# Nanobody variants against yeast prephenate dehydrogenase

The target is prephenate dehydrogenase [NADP(+)] (TYR1) from Saccharomyces cerevisiae.

Target sequence: KVIGIIGLGDMGLLYANKFTDAGWGVICCDREEYYDELKEKYASAKFELVKNGHLVSRQSDYIIYSVEASNISKIVATYGPSSKVGTIVGGQTSCKLPEIEAFEKYLPKDCDIITVHSLHGPKVNTEGQPLVIINHRSQYPESFEFVNSVMACLKSKQVYLTYEEHDKITADTQAVTHAAFLSMGSAWAKIKIYPWTLGVNKWYGGLENVKVNISLRIYSNKWHVYAGLAITNPSAHQQILQYATSATELFSLMIDNKEQELTDRLLKAKQFVFGKHTGLLLLD

Starting nanobody, numbered sequentially: EVQLLESGGGEVQPGGSLRLSCAASGFTFSSYMIHWYRQAPGKQREWVSTITEGGDTNYASSVKGRFTISRDNAKNTLYLQMSSLRAEDTAVYYCAKDVGYGWRDYSESKWGQGTLVTVKP

Modelled complex:
Amino acid sequence: KVIGIIGLGDMGLLYANKFTDAGWGVICCDREEYYDELKEKYASAKFELVKNGHLVSRQSDYIIYSVEASNISKIVATYGPSSKVGTIVGGQTSCKLPEIEAFEKYLPKDCDIITVHSLHGPKVNTEGQPLVIINHRSQYPESFEFVNSVMACLKSKQVYLTYEEHDKITADTQAVTHAAFLSMGSAWAKIKIYPWTLGVNKWYGGLENVKVNISLRIYSNKWHVYAGLAITNPSAHQQILQYATSATELFSLMIDNKEQELTDRLLKAKQFVFGKHTGLLLLD
Amino acid sequence: EVQLLESGGGEVQPGGSLRLSCAASGFTFSSYMIHWYRQAPGKQREWVSTITEGGDTNYASSVKGRFTISRDNAKNTLYLQMSSLRAEDTAVYYCAKDVGYGWRDYSESKWGQGTLVTVKP
Repeated sequence: KVIGIIGLGDMGLLYANKFTDAGWGVICCDREEYYDELKEKYASAKFELVKNGHLVSRQSDYIIYSVEASNISKIVATYGPSSKVGTIVGGQTSCKLPEIEAFEKYLPKDCDIITVHSLHGPKVNTEGQPLVIINHRSQYPESFEFVNSVMACLKSKQVYLTYEEHDKITADTQAVTHAAFLSMGSAWAKIKIYPWTLGVNKWYGGLENVKVNISLRIYSNKWHVYAGLAITNPSAHQQILQYATSATELFSLMIDNKEQELTDRLLKAKQFVFGKHTGLLLLD
Repeated sequence: EVQLLESGGGEVQPGGSLRLSCAASGFTFSSYMIHWYRQAPGKQREWVSTITEGGDTNYASSVKGRFTISRDNAKNTLYLQMSSLRAEDTAVYYCAKDVGYGWRDYSESKWGQGTLVTVKP
């Protein structure tokens, strides 16, 4: 069995090295114009470098597209038709709808579609980190077991979702949270008041310190990564809109002095958050 | 905005040495691998050397053993120490932050303006 990797960015390289270290045969490519430099750069690597994705696709039994989400449709359109009969194909993008649509549109119908998302950066030890596996289309019963056996070398915590569940959870846990804190920072900039400058010698309570620290972290190194997720994930758009709507509704109740309605709204939200489905209370 | 400014080029005799510098700004230098490329008149741009964020180095076969790439993260500066220079090393040398592996959509403005190295016959 041969594993193909199309794209040798950081995460594709991580997978190529992990799979070869576990004894899998791996064939990789990137853009044709990079072939000569990559061949020299990775001359001592255990994976085989080939000139283009046609060569990868015609030789591989399992193909992973490790490319930027904005380009996956075009790349699958180019290389997907070269896939062998019964090849398993998947991607590594953080928003699954575009890659699933590309796979369904351009792959031969006899290909299986099983895709993944490592929820960590390429410089992190993979052991114990979440790995989402999405079994979208399995016409051959052994395909899912094969992908699981390949991914076992990562020693990740495997989580099985549909692509719809993945995109919804990702929108809620990554994009919406970032949008809320980015909006708070934008509000501070517009009114020109830094929340921490008013307490130069002290911070208001522990909650305000947590809020400020999360805001600073998001604006420093992480916000530009997650802005892409929000732009390309339709579930993120809908949830961000609902967040803004809910915030506006709560402010309207406050401005209109509707204390009972505000209390009822907050109690309903509290019951949802801490009802029987949560199982744990994390409030102090 | 990403800015890369090469310097240190000049004329040198065969067998001579030069040290190129690349001053970087507009990004977190220590978090990225950085590359040297060169382009001789009438030829395609070719890869010379790469240094990773962790300090691991790789070299094109044509320069291996003669060129040494290094970085100073405190100064946001990349270096290329060139020795045993040959006529075929004559080129404009560029540093680059990203070259689009994995089909990333980066503009070519992530290249510097270049510094000319001329090895006299």

All structures and binding effects described here are computed rather than measured.

## Step 1: W103Y + K110Y

What happens when two CDR3 residues become tyrosine?

Result: Predicted affinity is higher, and this variant becomes the incumbent. Like tryptophan, Y103 nestles against target I6, G7, D30, R31, V67, I75 and Y79, but it adds a hydrogen bond to the D30 backbone. Position 110 has no lasting contact before or after. The new hydroxyl at 103 may explain the gain, though neither change is tested alone.

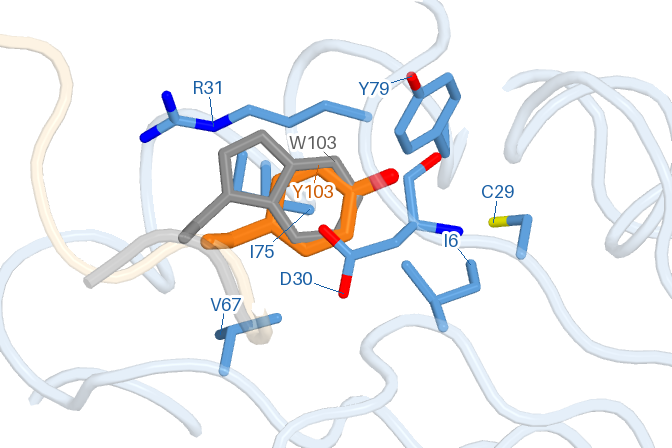
W103Y beside target D30, V67 and Y79, with the old side chain gray, the new one orange and target residues blue. In every panel, a dashed line is a polar contact in that particular model; some don't hold up in repeat predictions, and the text doesn't count them.

## Step 2: G102N

Can this CDR3 glycine accept a side chain?

Result: G102N is predicted to be very harmful and is dropped. Glycine's backbone hydrogen-bonds to target D30, whereas the asparagine variant has no reliable placement. The loop probably needs glycine's small size or flexibility.

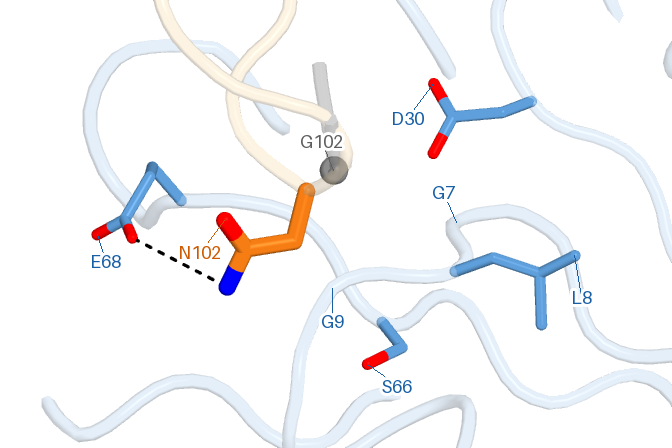
G102N near target G9, D30 and E68.

## Step 3: Y106V

Does CDR3 need a ring at position 106?

Result: Y106V is predicted to be harmless but no better, so the incumbent stays. Tyrosine touches target R31 and I75, while the smaller valine reaches only R31. That I75 contact appears dispensable.

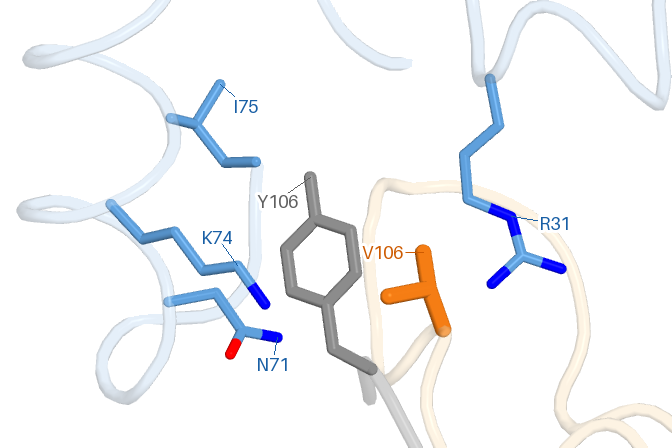
Y106V with target R31 and I75.

## Step 4: T50V

What if a methyl replaces this CDR2 hydroxyl?

Result: T50V scores far below the incumbent, so threonine stays. T50 hydrogen-bonds to E37 on a target helix. Valine is similar in size but cannot make that bond, a likely reason the modelled complex becomes uncertain.

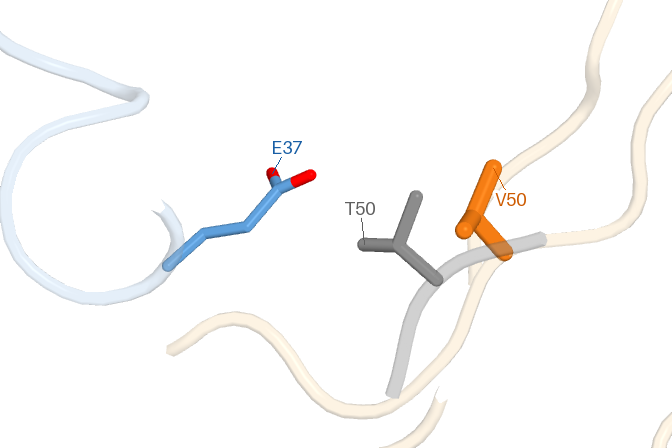
T50V beside target E37.

## Step 5: D105E

How does a longer acid fare in CDR3?

Result: The calculation strongly disfavors D105E, and it is not kept. D105 bonds through its backbone to target R31, while the glutamate variant cannot be positioned with confidence. Charge is unchanged, which points to length or loop shape.

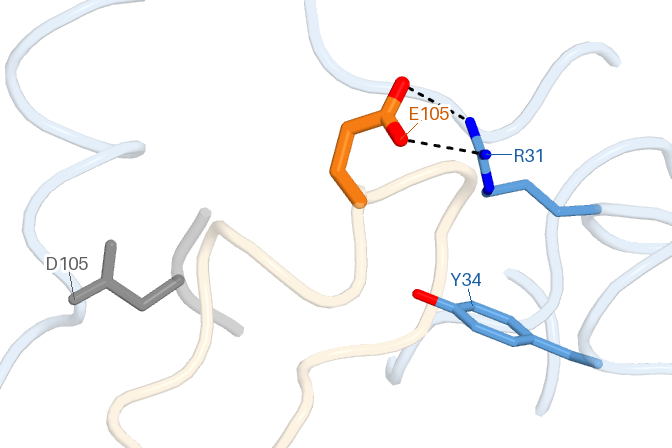
D105E with target R31 and Y34, the old binder overlaid on the new pose.

## Step 6: Y103K

Can lysine stand in for this CDR3 tyrosine?

Result: Predicted affinity is far lower, and Y103 remains. No dependable binding mode emerges with lysine. A flexible, charged chain presumably suits target I6, V67, I75 and Y79 less than a broad ring does.

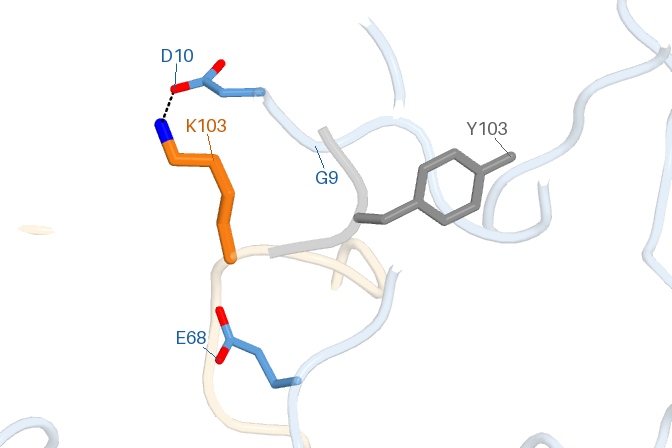
Y103K with target G9, D10 and E68, the old binder overlaid on the new pose.

## Step 7: S109D

What does a negative charge do late in CDR3?

Result: S109D comes out ahead in the prediction and joins the incumbent. Neither serine nor aspartate touches the target consistently, so the contacts do not explain the gain.

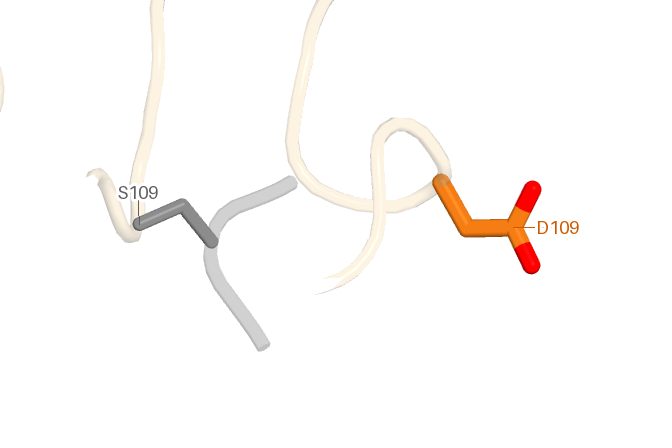
S109D, the old binder overlaid on the new pose, with no target residue close enough to draw.

## Step 8: M33S + E53D

What follows from shortening side chains in CDR1 and CDR2?

Result: The pair scores below the incumbent and is set aside. D53 forms a salt bridge to target K123 that E53 lacks, and position 33 still has no stable contact. Binder R104, however, loses side-chain contact with target E68 and H224, which may outweigh the new bridge.

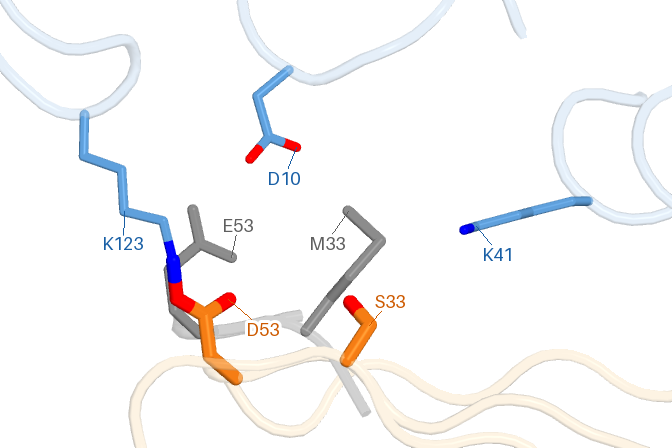
M33S + E53D with target D10, K41 and K123.

## Step 9: N58E + R104S

How do an added CDR2 acid and a removed CDR3 arginine combine?

Result: They are predicted to be very harmful, and neither is retained. In the incumbent, N58 grazes target K41, while R104 lies against target E68 and hydrogen-bonds to H224. The variant has no trustworthy placement. Losing arginine's reach is a plausible cause, but E58 could also contribute.

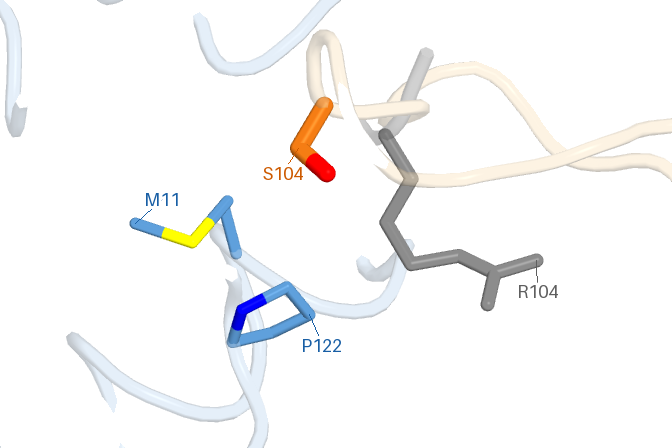
R104S with target M11 and P122, the old binder overlaid on the new pose.

## Step 10: M33E + V99T

What if hydrophobic residues in CDR1 and CDR3 turn polar?

Result: Predicted affinity is much higher, making this the incumbent. Neither old residue has a lasting contact. Now T99 brushes target Y34 and K41, and binder E33 sits near target D10, normally an unfavorable pairing of like charges. Elsewhere, framework R45 gains contact with target Y34 and a salt bridge to E37, and binder D105 hydrogen-bonds to target N71. The benefit may therefore be indirect, and it cannot be assigned to either change.

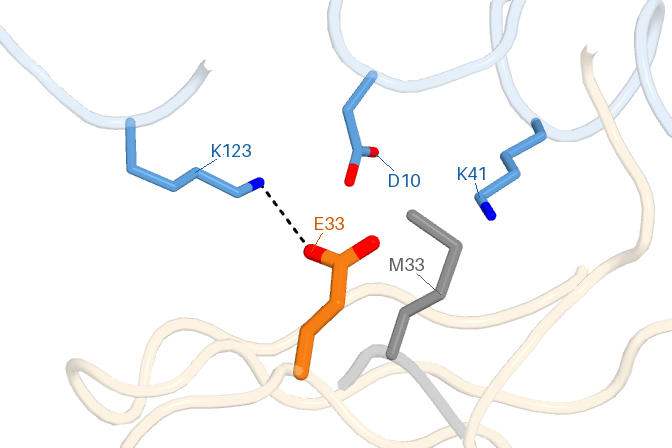
M33E with target D10, K41 and K123.

## Step 11: E33M + D105E

What if methionine returns to CDR1 while the CDR3 acid lengthens?

Result: This variant falls far behind in the prediction and is discarded. In the incumbent, D105 has a salt bridge to target R31 and a hydrogen bond to N71. With both changes the complex is uncertain, echoing D105E alone.

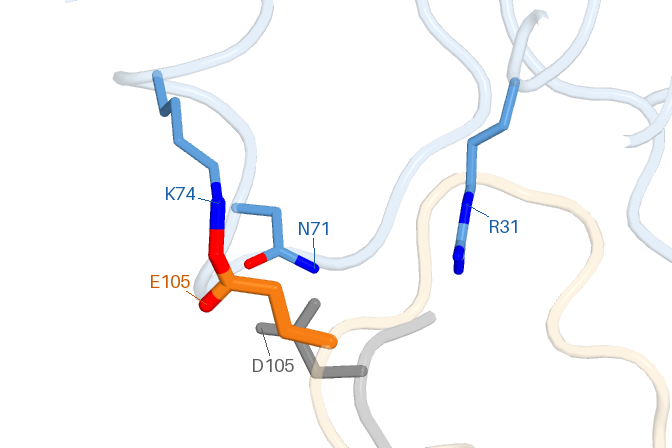
D105E with target R31, N71 and K74.

## Step 12: E33M + E53Y

How does that methionine fare alongside a CDR2 ring?

Result: The pair is strongly disfavored by the calculation, so the incumbent stands. Binder E53 rests against target K123, but the variant finds no convincing arrangement. Tyrosine may be too bulky or forfeit a charge attraction, though its effect cannot be separated from E33M.

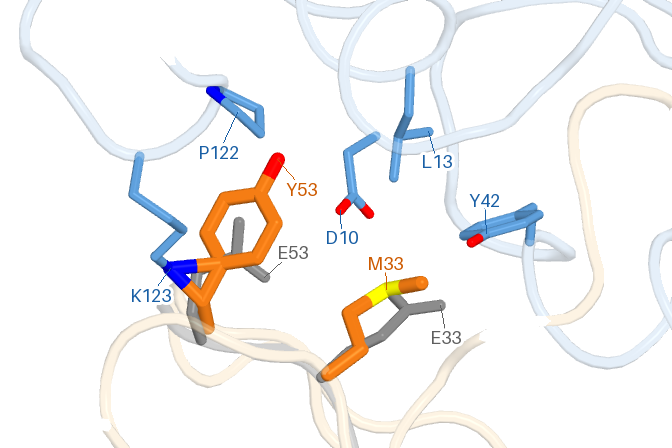
E33M + E53Y with target D10, Y42 and K123, the old binder overlaid on the new pose.

## Step 13: E33M + G100A

What about methionine with an extra methyl in CDR3?

Result: Predicted affinity is much lower, and both changes are dropped. G100 skims target D30, R31 and Y34, whereas alanine presses against Y34. M33 makes no stable contact. Binder R45 loses target Y34 and E37, and binder G102 loses its backbone bond to target E68, suggesting that the pair shifts the wider interface.

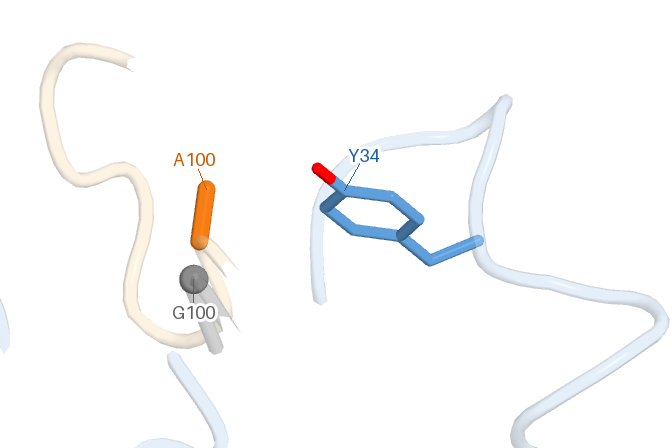
G100A beside target Y34.

## Step 14: E33M + N58D

What if methionine accompanies a CDR2 aspartate?

Result: The variant scores far below the incumbent, which is retained. Binder N58 only lightly touches target K41, yet the modelled complex becomes unreliable, which that contact hardly explains. Every variant carrying E33M fares badly, hinting that binder E33 matters, but each includes another change.

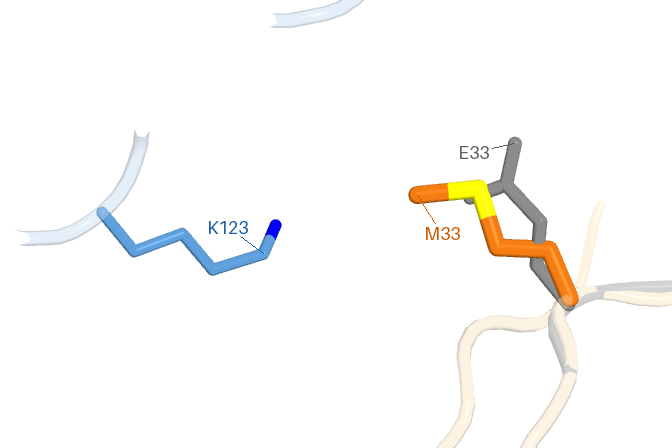
E33M with target K123, the old binder overlaid on the new pose.

## The overall best: M33E + V99T + W103Y + S109D + K110Y

The design from step 10 comes out far ahead of the start in the prediction.

Final sequence: EVQLLESGGGEVQPGGSLRLSCAASGFTFSSYEIHWYRQAPGKQREWVSTITEGGDTNYASSVKGRFTISRDNAKNTLYLQMSSLRAEDTAVYYCAKDTGYGYRDYSEDYWGQGTLVTVKP

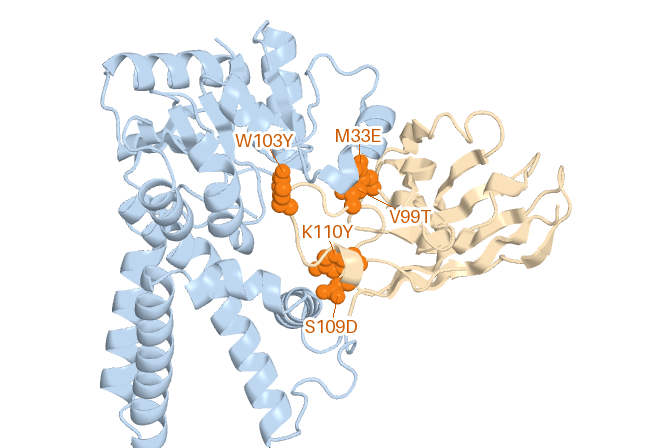
The final complex, target pale blue and binder pale orange, with side chains that differ from the start as orange spheres.

## What this target wants

The predictions favor an interface centered on CDR3. Binder Y103 supplies a ring for the patch around target I6, V67, I75 and Y79, plus a hydroxyl for the D30 backbone. Around it, they favor glycine at 102, the short acid D105 and probably arginine at 104.

The target's helical stretch from Y34 to K41 provides another surface, met by binder Y37, R45, W47, S61 and Y101. Target E37 appears to reward hydrogen-bond donors and positive charge, and threonine is preferred to valine at binder position 50.

Binder D109 is favored without direct contact, E33 and T99 are favored together, and position 106 tolerates valine. The calculations argue against enlarging G102, putting lysine at 103, lengthening D105 or removing the T50 hydroxyl.